Biochemist: The target is a bacterial Na+-translocating membrane potential-generating system MpsC domain-containing protein: MSRQIHEFNDIIRKLRKSLFGKGPERIHTVFINDMAISTLYGNLSPSEQFIAKTPAGKEMVITARTRMIQSVYATAAPEGMEKLVNAKFVHLFSDIKIEDDIAVSVFLFDRPIDQSGQIGESMDETRQST

The starting nanobody, numbered sequentially, is: QVQLQESGGGLVQAGGSLRLSCAASGSISRINLAGWYRQAPGKEREFVAGINWDGITAYADSVKGRFTISRDNAKNTVYLQMNSLKPEDTAVYYCAVNAAVRLPGGGIVVRGDFYWGQGTQVTVSS

Predicted starting complex, target first:
């Protein structure tokens, strides 16, 4: 496991906890070219779980999370993220599936962030495995 | 560290109006998410209306068009305007708030759980 990916996940977890009172229970991230694709599991706080029991409450939780995340990323990347990947943050794309408590975030950067200069779907030539 | 004070309940005739208030006090920095729930005797507590940090609202189908939730961030207060009240709206109404709280050392932490009010009785006579 890449130490860089572990640190990337920690940045996400800390930000989500600061925004919602709880961070995701598990994060899986891959770097592919100029993107970091993160899948976040177990995101909902106890209060959100209670609200989401009804269709109206579910929609409110989805909307509140989506708008908060967009508001935060409209101005800057999470602290330390750009330095960690040595690239400038461009956009965030995100969504959440409340029924399964799974969220997806795609962080787009201005240059490749997989350690390849090598494409992330290829071998890990740029990884620090040696 | 956060206290919720509900007010505005009472007895009203069908077709009438009431305005509920929920004032948050204590070490609160801001209200992130707030809602009103209600519970009639022998029934489960049910969602009525909610409002998020930037003012987006949601309503139960049974109250849509009759009830309006709003907030005053400067007063850390959430309101529920209830118009065209029906006997089936009779219940104890509870305010629920998810809040950011100031720590004694100056930091701010978001609670992952709701603070709940004590409830206020609304009775609609036919």
């Amino acid at each position: 496991m890449s130490r860089q990916i572990h640190e990337f996940n920690d940045i996400i977890r800390k930000l989500r906890k600061s925004l919602f009172g709880k961070g995701p229970e598990r994060i899986h991230t891959v770097f592919i070219n100029d993107m970091a694709i993160s899948t976040l599991y177990g995101n909902l706080s106890p209060s959100e779980q209670f609200i989401a029991k009804t269709p109206a409450g579910k929609e409110m939780v989805i909307t509140a999370r989506t708008r908060m995340i967009q508001s935060v990323y409209a101005t800057a990347a999470p602290e330390g993220m750009e330095k960690l990947v040595n690239a400038k943050f461009v956009h965030l794309f995100s969504d959440i599936k409340i029924e399964d408590d799974i969220a997806v975030s795609v962080f787009l950067f201005d240059r490749p962030i997989d350690q390849s200069g090598q494409i992330g779907e290829s071998m890990d030539e740029t990884r620090q495995s040696t | 560290q956060v206290q919720l004070q509900e007010s505005g309940g009472g007895l009203v005739q069908a077709g009438g109006s009431l305005r509920l208030s929920c004032a948050a006090s204590g070490s609160i920095s801001r209200i992130n998410l707030a809602g009103w729930y209600r519970q009639a005797p022998g029934k489960e507590r049910e969602f009525v209306a909610g409002i998020n940090w930037d003012g987006i609202t949601a309503y139960a189908d049974s109250v849509k068009g009759r009830f309006t939730i709003s907030r005053d961030n400067a007063k850390n207060t959430v309101y529920l305007q209830m118009n065209s009240l029906k006997p089936e709206d009779t219940a104890v109404y509870y305010c629920a708030v998810n809040a950011a709280v100031r720590l004694p050392g100056g930091g701010i932490v978001v609670r992952g759980d709701f603070y709940w009010g004590q409830g206020t009785q609304v009775t609609v006579s036919s």

Structural biologist: Every structure and outcome here is a computational prediction about the interface, not a measurement.

Biochemist: Does I51V + G107P tend to improve or spoil binding?

Structural biologist: Neither, by prediction, so the starting design stays. In CDR2, isoleucine and valine alike only graze the target's M60, while CDR3 position 107 makes no lasting contact as glycine or proline.

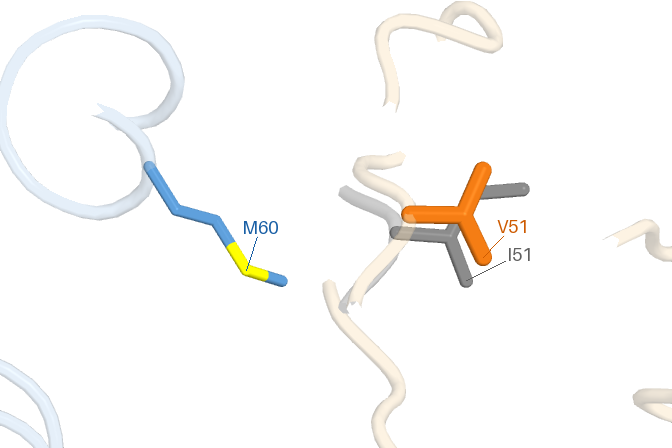
I51V near M60, with the old side chain gray, the new one orange and target residues blue. The close-ups each come from a single predicted structure, whose polar contacts are dashed; the description keeps to bonds found in a majority of the models.

Biochemist: Does A58G + A100L hurt or help?

Structural biologist: It is predicted to hurt, and we drop it. The binder's A58 rests against the target's A56 and M60, whereas A100 has no stable contact. The candidate finds no reliable pose, so I cannot apportion blame.

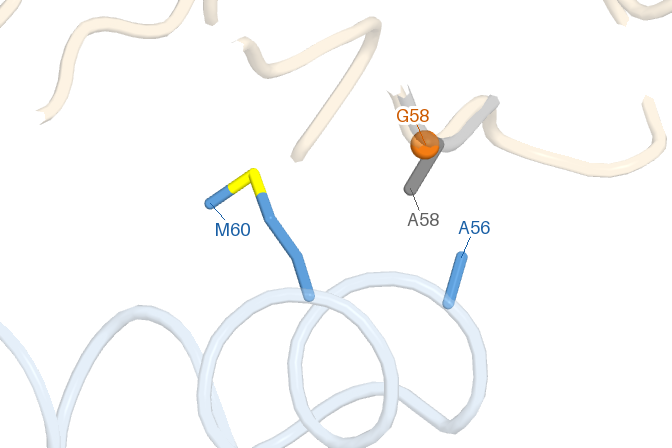
A58G beside the target's A56 and M60.

Biochemist: Would N52A + A58G outcompete the starting design?

Structural biologist: Plausibly yes, by a large predicted margin, making it the best design so far. In CDR2, A52 gives up asparagine's packing on the target's A64, and both new residues merely brush M60. The binder's F114 gains contact with the target's F50. Smaller residues may let the nanobody settle closer, and A58G is evidently acceptable in this pairing.

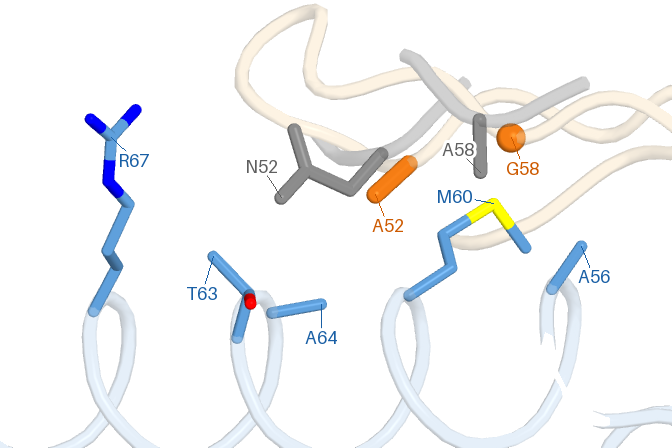
N52A + A58G facing the target's A56, M60 and A64.

Biochemist: Does Y59R + G112T confer improved recognition?

Structural biologist: Yes, predicted recognition improves greatly, and both carry forward. Binder position 59 hardly reaches the target's A56 either way. In CDR3, T112 keeps glycine's backbone hydrogen bonds to the target's S47, loses the one to S45, and packs against loop residues G21 and S45. The binder's W53 adds contacts with the target's F20, A64 and R65. Threonine may fill spare room, though its effect is not isolated.

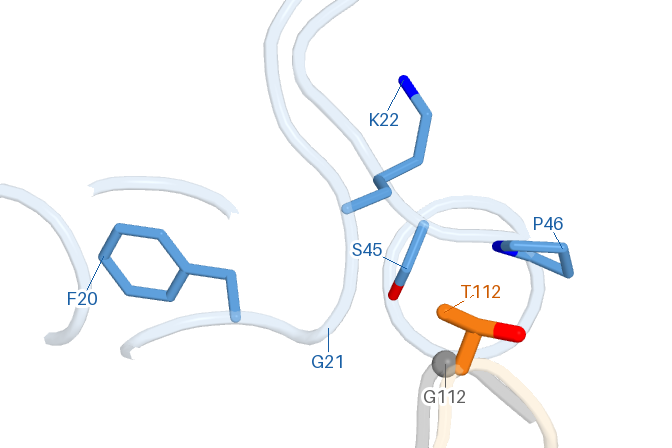
G112T beside the target's G21 and S45.

Biochemist: Does I56L + G58T + F114L raise binding?

Structural biologist: It does in the prediction, giving a new best design so far. The binder's L56 reaches the target's R67 as well as T63. T58 turns a glancing contact into packing on the target's A56 and M60, and hydrogen-bonds to A56's backbone. L114 keeps the target's S47 and F50 but loses I51. Elsewhere, the binder's N98 gains a hydrogen bond to S47, while some packing disappears. The added bonds may help, but the three substitutions share the credit.

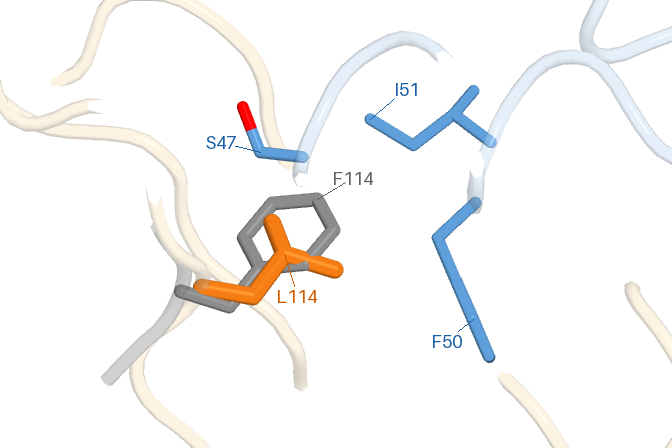
F114L with the target's S47, F50 and I51.

Biochemist: How would you characterise A34R + D54E + V110N?

Structural biologist: Very unfavourable: predicted binding suffers badly, with no dependable pose. Arginine puts bulk and charge at CDR1 position 34, near the target's M60. Glutamate lengthens the side chain that salt-bridges the target's R67, and asparagine replaces a valine lying against its F20 and G21. Any could be responsible, and none is kept.

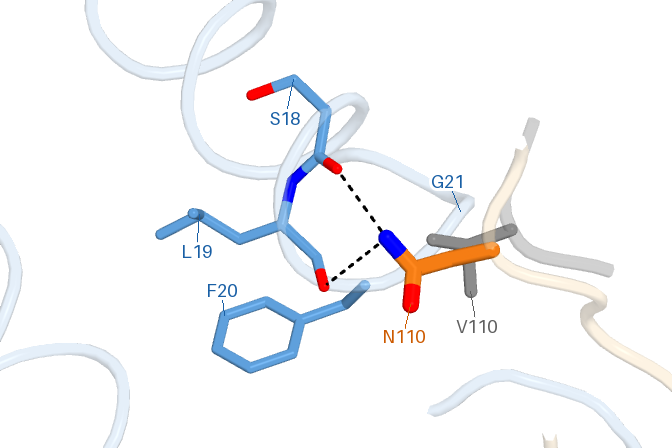
V110N near the target's L19, F20 and G21.

Biochemist: Does N98M + V110Q + L114S tend to improve binding or spoil it?

Structural biologist: It is expected to spoil it severely, so we discard it. No convincing pose emerges. Among these CDR3 substitutions, methionine cannot reproduce N98's hydrogen bond to the target's S47, glutamine brings polarity beside its F20, and serine offers little to cover its F50.

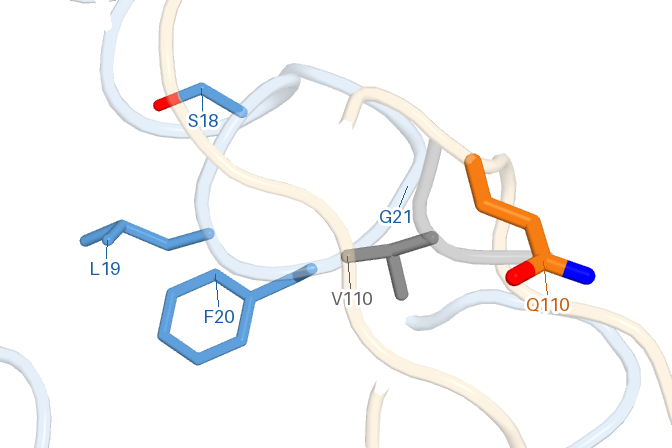
V110Q overlaid on the earlier pose, near the target's F20 and G21.

Biochemist: Does L56P + L114E help or hurt?

Structural biologist: It hurts greatly in the prediction, and both leucines stay. Without a trustworthy pose, I can only infer why. Proline may distort CDR2 opposite the target's T63 and R67, while glutamate would put a charge against the ring of its F50.

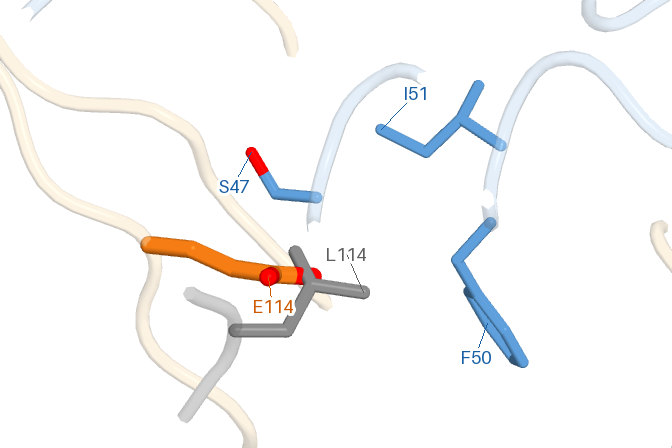
L114E beside the target's S47 and F50.

Biochemist: Would V110Q + T112G outcompete the best design so far?

Structural biologist: Plausibly not; they look evenly matched in the prediction, so we keep what we have. Q110 retains the target's F20 and G21 and adds L19. G112 loses threonine's packing but preserves backbone bonding to the target's S47. So neither V110 nor T112 looks indispensable, although these substitutions could offset each other. That shifts suspicion for the earlier loss toward N98M or L114S.

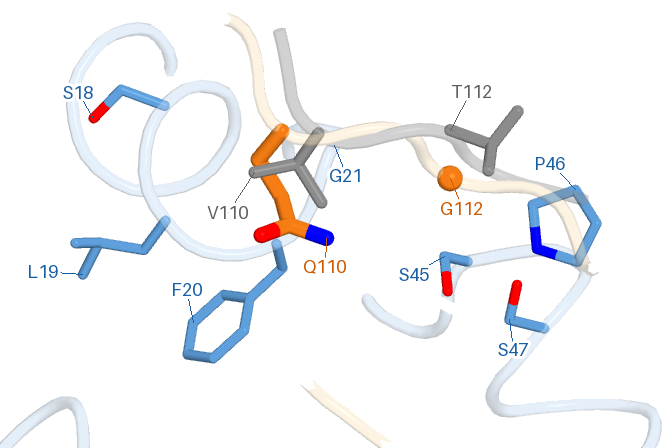
V110Q + T112G along the target's L19, F20, G21 and S47.

Biochemist: Does A34T + G50D + L56P improve recognition?

Structural biologist: No, predicted recognition worsens sharply, no pose is credible, and we reject it. The binder's A34 and G50 both skim the target's hydrophobic M60, where larger polar groups may fit poorly. Proline again replaces the leucine lying on the target's T63 and R67, though never on its own.

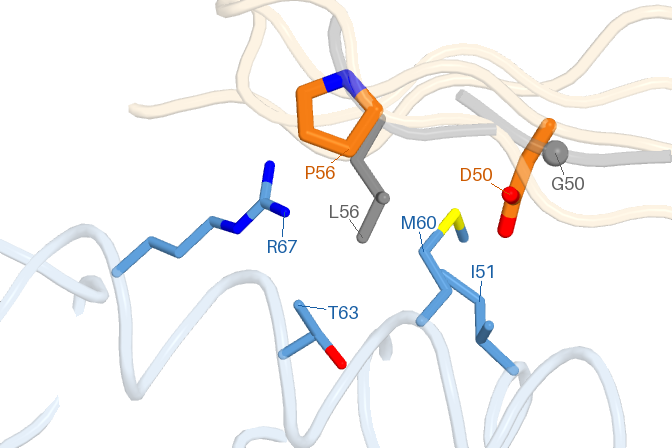
G50D + L56P overlaid on the earlier pose, near the target's I51, M60, T63 and R67.

Biochemist: Does A52L + L56Y + N98Y raise binding?

Structural biologist: It doesn't; predicted binding falls, so none carries forward. L52 packs on the target's M60, T63 and A64, which alanine scarcely contacts. Y56 adds a hydrogen bond to the target's E59, and Y98 trades the bond to its S47 for one to F20's backbone. Meanwhile, the binder's W53 loses its bond to the target's A64 backbone, and framework F47 leaves the target's T54. The added bulk may displace useful contacts.

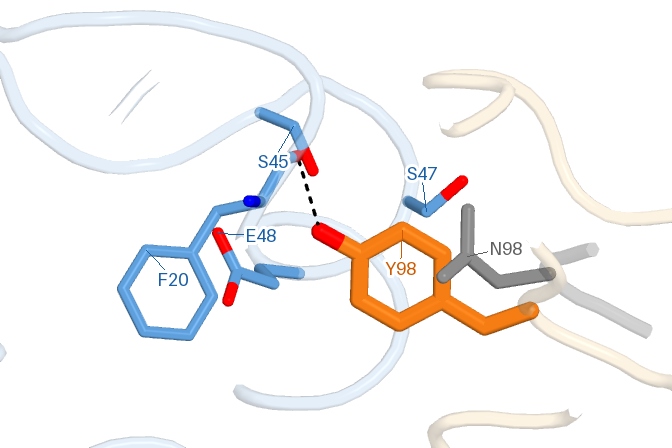
N98Y among the target's F20, S47 and E48.

Biochemist: What is the effect of G50I + N98I?

Structural biologist: Strongly unfavourable for predicted binding, so we leave it behind. The nanobody adopts a different pose: position 50 moves from the target's M60 to M68, and position 98 from its S47 to L19 and V72. Crowding near M60 or losing asparagine's hydrogen bond could disfavour the original placement.

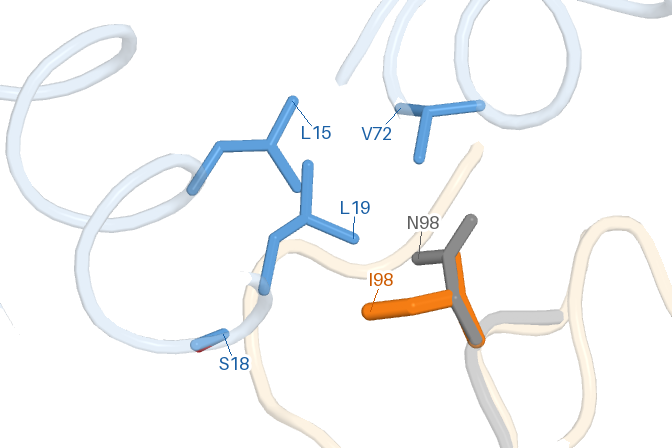
N98I near the target's L19 and V72, with the earlier binder overlaid on this candidate's pose.

Biochemist: Does L56D + T112F tend to improve or spoil binding?

Structural biologist: It is predicted to spoil it badly, leaving no reliable pose, and is dropped. Aspartate might seem suited to the target's R67, but sacrifices leucine's hydrophobic surface against T63 and R67. Phenylalanine may be too big beside the target's G21 and S45.

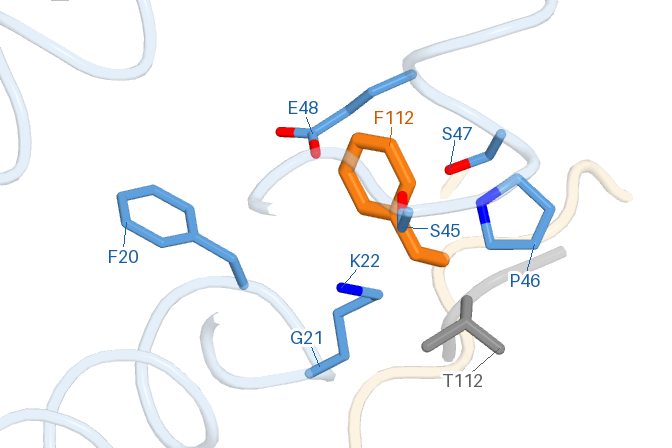
T112F overlaid on the earlier pose, near the target's G21, S45 and S47.

Biochemist: Does D54S + T112L hurt or help?

Structural biologist: It hurts heavily by prediction, and neither is kept. S54 loses aspartate's salt bridge and hardly contacts the target's R67. L112 retains backbone bonding to the target's S47 but shifts its packing from G21 and S45 to G21 and K22. I suspect the lost charge pair, though leucine may contribute.

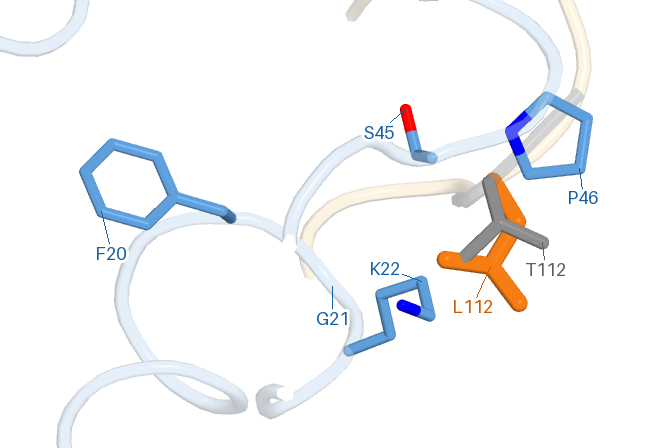
T112L beside the target's G21, K22 and S45.

Biochemist: Would T112I + L114I outcompete the best design so far?

Structural biologist: No, it is predicted to lose, so we set it aside. I112 keeps threonine's contacts and adds the target's P46, while I114 meets its S47 and F50 just as leucine does. The contacts do not explain this decline.

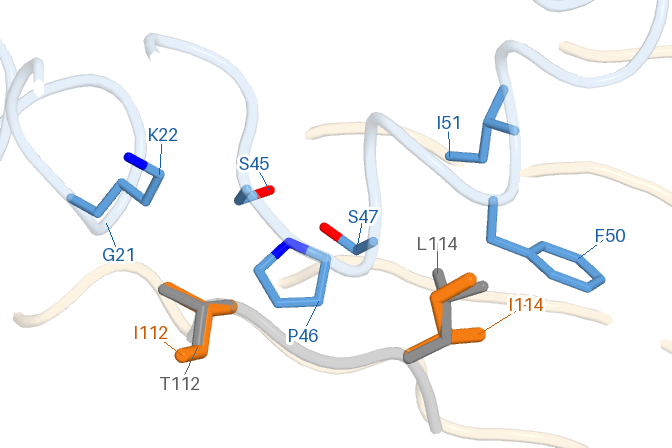
T112I + L114I near the target's G21, S45, P46, S47 and F50.

Biochemist: Which design is best overall?

Structural biologist: The one carrying N52A + I56L + A58T + Y59R + G112T + F114L. It has a confidently modelled interface and is predicted to bind far better than the start: QVQLQESGGGLVQAGGSLRLSCAASGSISRINLAGWYRQAPGKEREFVAGIAWDGLTTRADSVKGRFTISRDNAKNTVYLQMNSLKPEDTAVYYCAVNAAVRLPGGGIVVRTDLYWGQGTQVTVSS

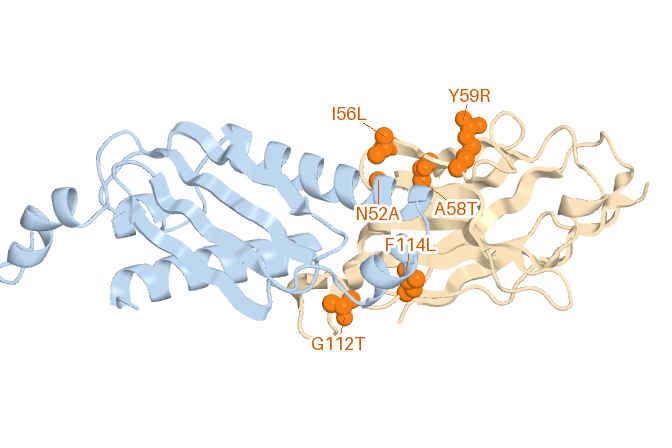
The final complex, with the target pale blue, the binder pale orange and side chains differing from the start as orange spheres.

Biochemist: What does this target want from a binder?

Structural biologist: The predictions favour a CDR2 fitted along the target's helical face from A56 to M68. That means tryptophan at 53 against A64, R67 and M68, aspartate at 54 pairing with R67, leucine at 56 on T63 and R67, and threonine at 58 bonding to A56's backbone. Binder positions 34, 50 and 52, near M60, seem best kept small.

In CDR3, they favour hydrogen bonds to the target's S47 from asparagine at 98 and the backbone at 112, where threonine or glycine fits. Position 110 covers the target's F20 and G21 with valine, or with glutamine alongside G112. Leucine at 114 joins framework Y37 and W116 around the target's F50, while the binder's L33 meets the target's I51 and its F47 meets the target's T54 and A56.

They argue against proline or aspartate at binder position 56, polar residues at 114, bulk at 112, and giving up D54 or N98. Those warnings all come from combined substitutions, so each remains an inference.